# Shaping a nanobody against a bacterial GNAT acetyltransferase

A tryptophan near the start of the chain is the landmark of this site on a bacterial GNAT acetyltransferase domain, where a helix lies beside a strand. All structures and binding effects described here were computed, and none was measured.

Target: MKLWIQYLFDTLGLVRVGYTTWSGNYRMIRIGEKLGMTMEGRLRKVRYWKEIYYDSIRMGILREEWNDINK

Starting nanobody: QVQLVESGGGLAQAGGSLRLSCAASGRTFSIAAMAWFRQPPGKEREFVAAGPWSDGKTYYADSVKGRFTISRDNAKNTVYLQMNSLKPEDTAVYYCAALSKDDLEYVDFLSYWGQGTQVTVSS

This is the structural model for those sequences.
């Protein structure tokens, strides 16, 4: 995962990267936490699956934050 | 919405070669980069290679440097992984991933995956 993010920042001039997941996807949320990402948004009860309403979770990191963590 | 489909997996002997393909369809104009990951049996999904998207730049995991080559068909939204000198430890499900750059400068690097293609390397 770190090499993928580093590639994206190095080659595309991006100021940020991120992803959307759902509140029941603990593995995906944990990935962002381990990478030092910020929860940038939470849309409550927008996803219905197997009789439960879940939130939409947006995780992200800025280029300067990434550089600080990886220096 | 972007769909990714991997193909070219199968059984190979140690020292052999395989070539994987990843074809993108749907909103392919939003794709800004592609990469390969793999998940060995009982292990976490791990990065394999990224690129070439701009400048011909590529990144490889140390475990595959010199053996694997990532490439792209410029006329297609298709990325390839040429796997040479295969080892039993290369046995995994191989996944293609895409970076999507959507409206409002949202950049999603983790939500778009293929279903995977099995690679099995026997000794």
């Amino acid at each position: 995962m770190k090499l993928w993010i580093q590639y994206l920042f190095d080659t595309l001039g991006l100021v940020r990267v991120g992803y959307t997941t759902w509140s029941g996807n603990y593995r995906m949320i944990r990935i962002g936490e381990k990478l030092g990402m910020t929860m940038e948004g939470r849309l409550r009860k927008v996803r219905y699956w197997k009789e439960i309403y879940y939130d939409s979770i947006r995780m992200g990191i800025l280029r300067e934050e990434w550089n600080d963590i990886n220096k | 919405q972007v769909q990714l489909v991997e193909s070219g997996g199968g059984l190979a002997q140690a020292g052999g070669s395989l070539r994987l393909s990843c074809a993108a369809s749907g909103r392919t104009f939003s794709i800004a980069a592609m990469a390969w990951f793999r998940q060995p049996p009982g292990k976490e999904r791990e990065f394999v290679a990224a690129g070439p998207w701009s400048d011909g730049k590529t990144y490889y995991a140390d475990s595959v440097k010199g053996r694997f080559t990532i490439s792209r068909d410029n006329a297609k939204n298709t990325v390839y992984l040429q796997m040479n000198s295969l080892k039993p430890e290369d046995t995994a499900v191989y996944y293609c991933a895409a970076l999507s750059k959507d409206d409002l400068e949202y950049v999603d690097f983790l939500s778009y995956w293929g279903q995977g293609t099995q690679v099995t390397v026997s000794s």

Numbering is sequential along each chain. The nanobody's CDR1, CDR2 and framework surrounded the target's Trp4 and Tyr7, while CDR3 followed the target strand around Gly18. Each design was built from the best so far, called the reference, and compared with it.

## 1. K101R/E105D/F109I/L110F

In CDR3, Lys101 had no steady contact and Glu105 grazed the target's Arg16. Phe109 lay between the target's helix and strand, and Leu110 met its Met1, Tyr19 and Met28.

Predicted affinity rose, making this the reference. Ile109 gave up packing on the target's Trp4, Gly18 and Met37 but kept its backbone hydrogen bonds. Phe110 retained leucine's partners, Arg101 brushed the target's Leu12, and Asp105 had no steady contact. A ring may suit the methionines and tyrosine around position 110, though no change was isolated.

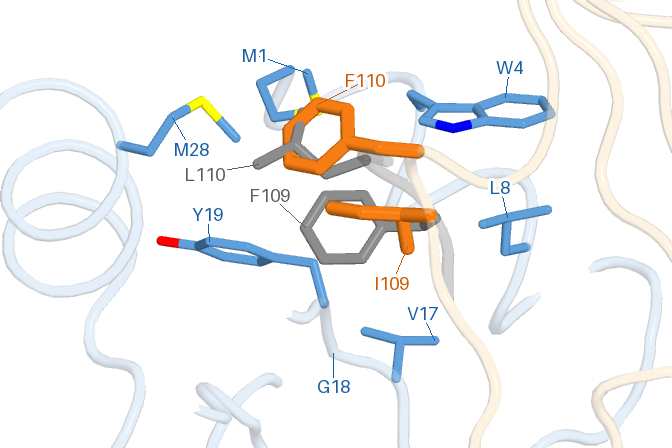
F109I/L110F near the target's Met1, Trp4, Tyr19 and Met28, with old side chains gray, new ones orange and target residues blue. These views use one predicted model apiece and draw its polar contacts as dashes; the text goes by what most predictions agree on, which may be fewer bonds.

## 2. D55G

Asp55 in CDR2 only skimmed the target's Thr11. Predicted affinity held about level, and the reference stayed. Glycine made no steady contact, suggesting that the acid had contributed little.

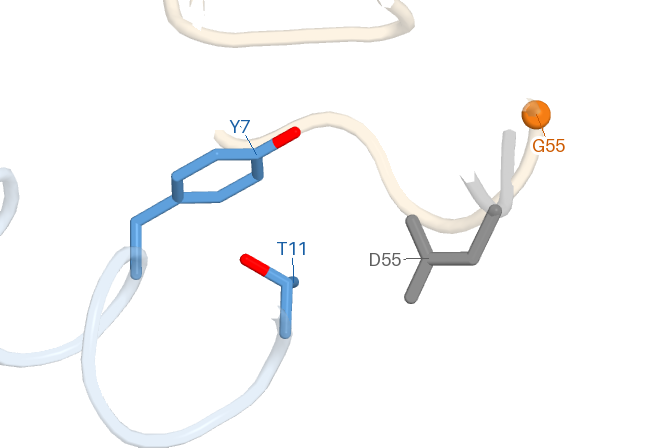
D55G beside the target's Tyr7 and Thr11.

## 3. F29S/A50T/L99V

Phe29 in CDR1 had no steady partner. Ala50 in CDR2 rested on the target's Trp4 and Tyr7, and Leu99 in CDR3 on its Leu8.

Predicted affinity increased, and all three changes were carried forward. Ser29 stayed clear, Thr50 kept alanine's partners, and Val99 reached both Trp4 and Leu8. The binder's Trp53 now packed and hydrogen-bonded with Tyr7, and its Arg101 bonded to the target's Leu12 backbone, although a few other contacts faded. Short branched side chains may have seated the helix better.

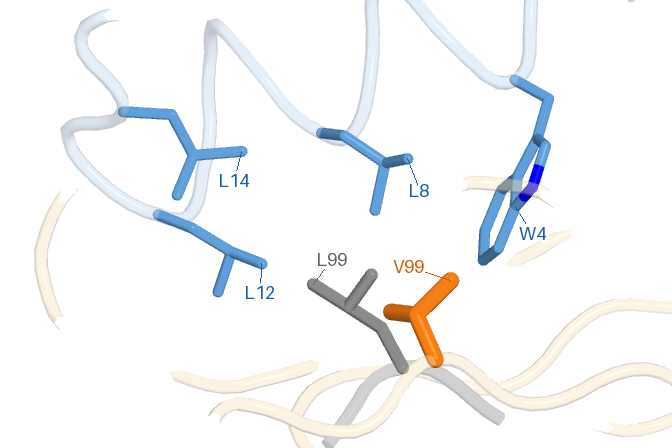
L99V with the target's Trp4, Leu8, Leu12 and Leu14.

## 4. T50A/V99L/I109L

Thr50 and Val99 both touched the target's Trp4, while Ile109 packed on its Ile5, Val17 and Tyr19.

Predicted affinity fell, so the reference stood. Leu99 missed Trp4, Leu109 traded Tyr19 for Gly18, and the recent hydrogen bonds from the binder's Trp53 and Arg101 vanished. This supported the Thr50/Val99 pair, though Leu109 may have shared the blame.

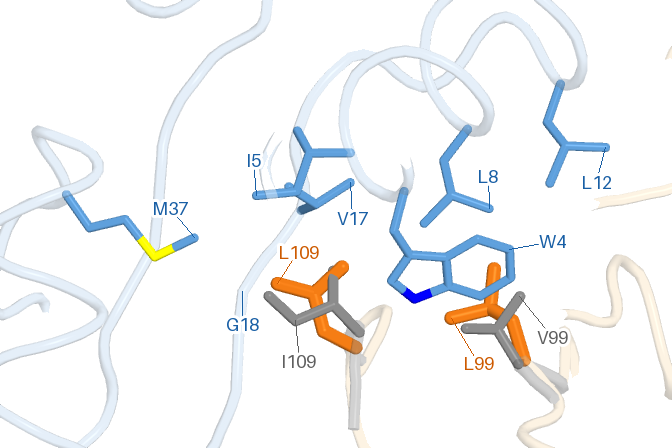
I109L and V99L among the target's Trp4, Ile5, Leu8 and Val17.

## 5. M34F/G51D/P52L/G56S

Met34 in CDR1 grazed the target's Trp4. In CDR2, Gly51 and Pro52 brushed its Tyr7, and Gly56 had no steady contact.

Predicted affinity fell sharply, and the design was dropped. No reliable binding arrangement emerged. Glycine and proline strongly influence backbone shape, so replacing them may have distorted CDR2.

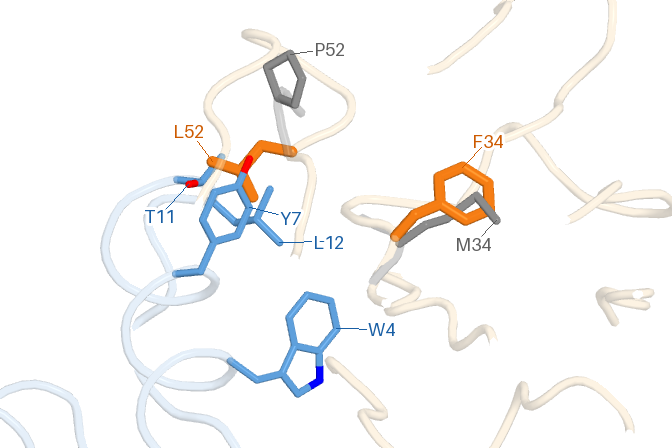
P52L and M34F overlaid on the reference pose, near the target's Trp4 and Tyr7.

## 6. W53R/S54A/D108M/F110V

In CDR2, Trp53 lay against the target's Tyr7 and Ser54 skimmed its Thr11 and Leu12. In CDR3, Asp108 met the target's Tyr19, and Phe110 its Met1, Tyr19 and Met28.

The reference remained, since predicted affinity decreased. Arg53 packed on Tyr7 and Thr11 without the backbone hydrogen bond, Ala54 lost touch, and Met108 added the target's Thr20. Val110 lost all of phenylalanine's partners, probably being too short for that hydrophobic patch.

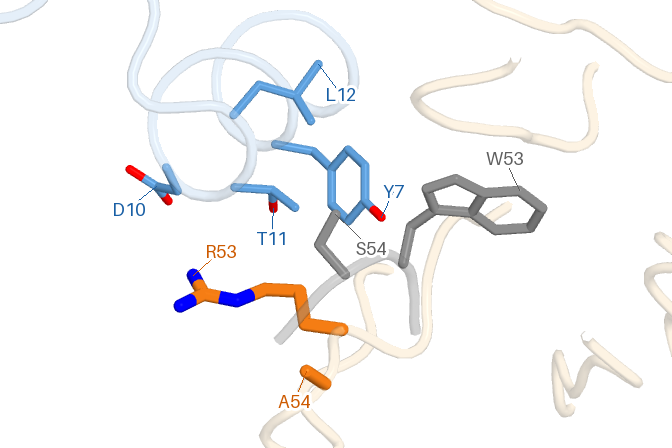
W53R and S54A near the target's Tyr7, Asp10, Thr11 and Leu12.

## 7. A35R/G51L/R101P

Ala35 in CDR1 sat against the target's Trp4, Gly51 brushed its Tyr7, and Arg101 packed and hydrogen-bonded with its Leu12.

A large decrease in predicted affinity ruled this out, and the complex could not be modelled confidently. Arginine may have crowded Trp4, while proline cannot donate a hydrogen bond, but the cause remained unresolved.

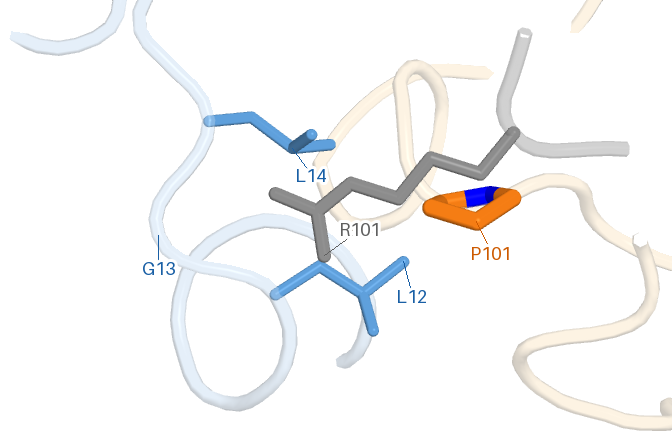
R101P overlaid on the reference pose, beside the target's Leu12, Gly13 and Leu14.

## 8. P52L

Pro52 made only glancing contact with the target's Tyr7. Predicted affinity fell steeply, leaving the reference in place.

Leucine also just grazed Tyr7, but the binder's Trp53 lost its packing there and Lys57 its hydrogen bond. The binder's Asp105 lost a backbone bond to the target's Val15 too. With these neighbours, proline probably held CDR2 in a useful shape.

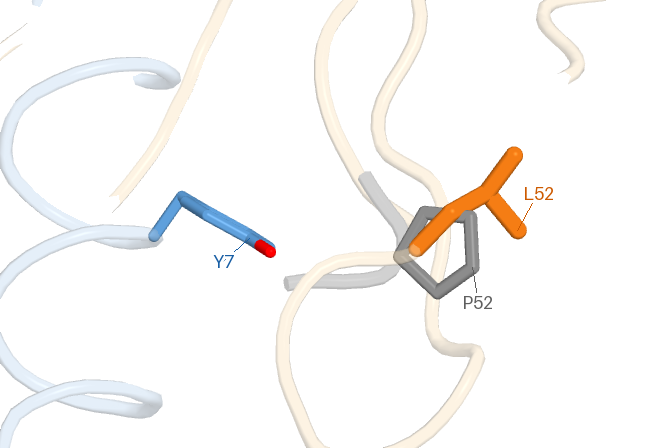
P52L next to the target's Tyr7.

## 9. T50Q/S54A/G56E/R101Q

Thr50 packed on the target's Trp4 and Tyr7, Ser54 skimmed its Thr11 and Leu12, and Arg101 held Leu12. Gly56 had no steady partner.

Predicted affinity decreased greatly, and nothing was kept. The placement on the target was too uncertain to interpret, although a long polar glutamine at 50 may have fitted poorly against the aromatic rings.

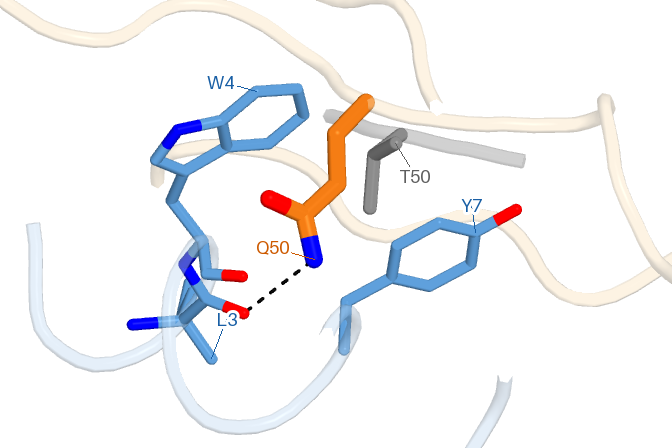
T50Q with the target's Leu3, Trp4 and Tyr7.

## 10. A33V/T50A/G51A/I109L

Ala33 in CDR1 and Thr50 touched the target's Trp4, Gly51 grazed its Tyr7, and Ile109 bridged its Ile5, Val17 and Tyr19.

This design was set aside after predicted affinity fell a long way. Val33 added the target's Tyr7, Leu8 and Leu12, while Ala50 and Ala51 kept their predecessors' contacts. However, Leu109 left Val17 and Tyr19, and the binder's Trp53 released Tyr7. Extra bulk against the helix may have displaced other contacts.

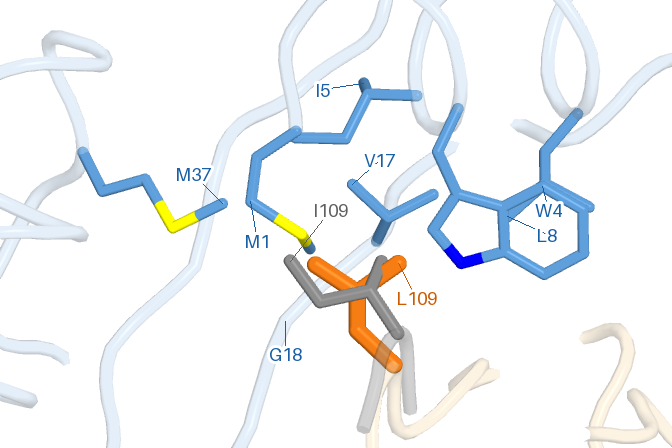
I109L among the target's Met1, Ile5, Val17 and Gly18.

## 11. L104R

Leu104 in CDR3 lightly touched the target's Leu12, Gly13 and Leu14. Predicted affinity rose, and Arg104 entered the reference.

Arginine made the same faint contacts, so these did not explain the gain. A charged side chain may simply have suited an exposed position.

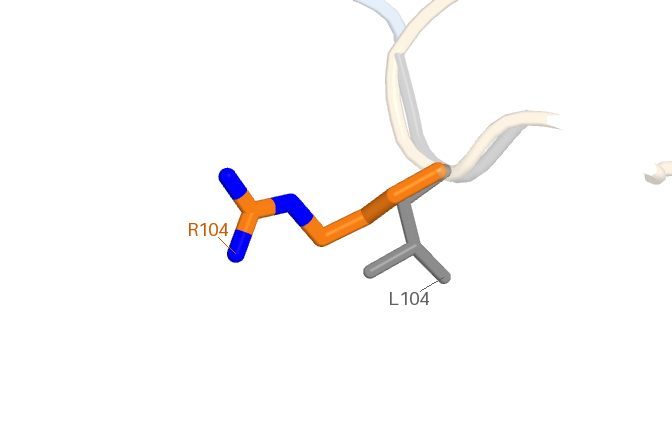
L104R, with no target residue near enough to draw.

## 12. T50F/Y59W/F110Y

Thr50 met the target's Trp4 and Tyr7, and Phe110 its Met1, Tyr19 and Met28. Tyr59 in CDR2 packed on the target's Gln6 and Tyr7 and hydrogen-bonded to its Asp10.

Predicted affinity decreased heavily, so the reference held. Tyr110 kept the same partners and Phe50 added the target's Leu3, but Trp59 merely brushed Leu3, losing the Asp10 bond. The framework's Phe47 also came off Trp4, suggesting that larger rings crowded the helix.

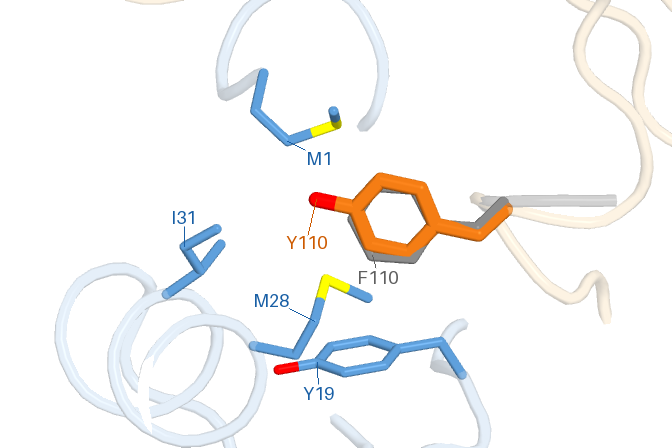
F110Y with the target's Met1, Tyr19, Met28 and Ile31.

## 13. T50A/R104Y/I109L/F110L

Thr50 lay on the target's helix and Arg104 skimmed its loop around Gly13. Ile109 and Phe110 shared the target's Tyr19, with Phe110 also covering Met1 and Met28.

There was a large fall in predicted affinity, and the changes were discarded. Tyr104 grazed only the target's Leu14, Leu109 lost Tyr19, and Leu110 lost Met1. The binder's Trp53 again left the target's Tyr7. Both recurring losses, at Tyr19 and Tyr7, had accompanied T50A with I109L before, but those two changes were never separated.

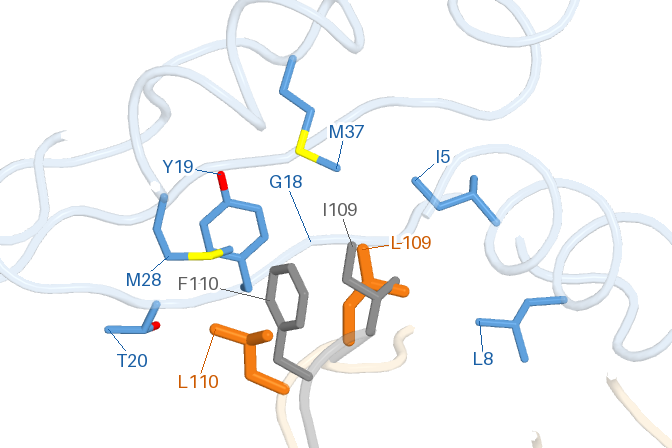
I109L and F110L near the target's Ile5, Leu8, Tyr19 and Met28.

## 14. V99I

Val99 packed against the target's Trp4 and Leu8. Predicted affinity decreased, and valine stayed. Isoleucine touched the same residues, so contacts offered no explanation, though the space may have been tight for an extra carbon.

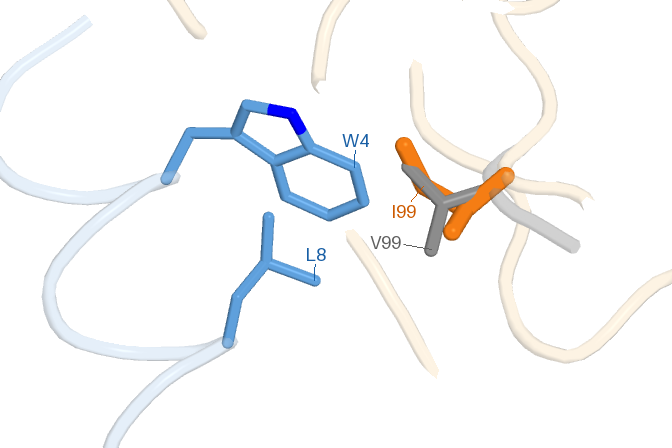
V99I against the target's Trp4 and Leu8.

## 15. P52L/K57S/S100V

Pro52 brushed the target's Tyr7, to which Lys57 made a backbone hydrogen bond. Ser100 in CDR3 had no steady contact.

Predicted affinity was essentially unchanged, as was the reference. Leu52 packed on the target's Tyr7 and Leu12, Ser57 hydrogen-bonded to Tyr7, and Val100 stayed clear. The binder's Glu44 gained a salt bridge to the target's Lys34, while its Ala33 left Trp4. The accompanying changes may have allowed a shifted fit that accommodated leucine, which had been costly alone.

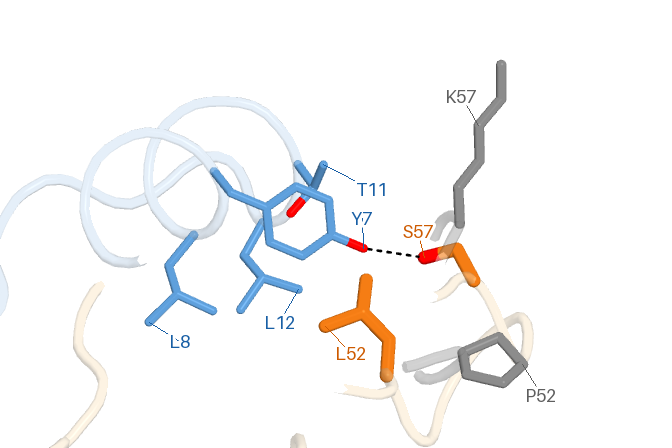
P52L and K57S near the target's Tyr7, Leu8, Thr11 and Leu12, with the old binder overlaid on the new pose.

## 16. Y59Q/Y106S/I109V

Tyr59 contacted the target's Gln6, Tyr7 and Asp10. Tyr106 in CDR3 lay along the target strand, bonding to the Tyr19 backbone, and Ile109 met Ile5, Val17 and Tyr19.

Predicted affinity fell substantially, and the reference survived. Gln59 retained only Tyr7, and Val109 packed only on Val17. Ser106 formed hydrogen bonds to the target's Arg16, which apparently could not offset the combined loss of packing.

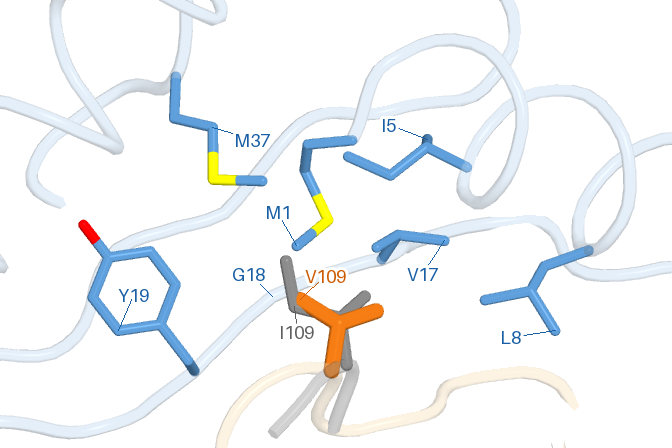
I109V among the target's Ile5, Val17, Gly18 and Tyr19.

## What the target wants

The best was design 11, combining F29S/A50T/L99V/K101R/L104R/E105D/F109I/L110F, with predicted affinity far above the start.

Final nanobody: QVQLVESGGGLAQAGGSLRLSCAASGRTSSIAAMAWFRQPPGKEREFVATGPWSDGKTYYADSVKGRFTISRDNAKNTVYLQMNSLKPEDTAVYYCAAVSRDDRDYVDIFSYWGQGTQVTVSS

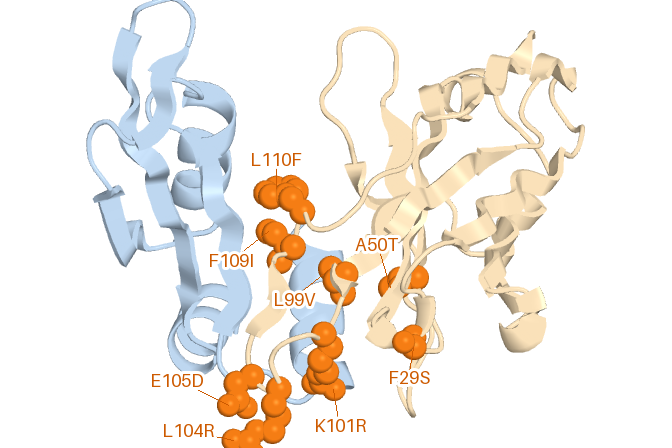
The final complex, with the target pale blue, the binder pale orange and side chains that differ from the start as orange spheres.

The predictions favor compact binder residues around the target's Trp4: Ala33, Ala35, Thr50 and Val99, flanked by framework Phe37 and Phe47. At the target's Tyr7 and Asp10, they favor the binder's aromatic Trp53 and hydrogen-bonding Tyr59, with Gly51 and Pro52 probably shaping the loop.

Along the target strand, they favor backbone pairing from binder positions 105, 107 and 109, a tyrosine at 106, a branched isoleucine at 109, and a phenylalanine at 110 against the target's Met1, Tyr19 and Met28. Arginine suited binder positions 101 and 104, near the target's Leu12.

They disfavor added bulk around Trp4, smaller side chains at binder positions 106, 109 and 110, and replacing Pro52 on its own. Only D55G, P52L, L104R and V99I were tested singly, so the other preferences remain inferences from combined changes.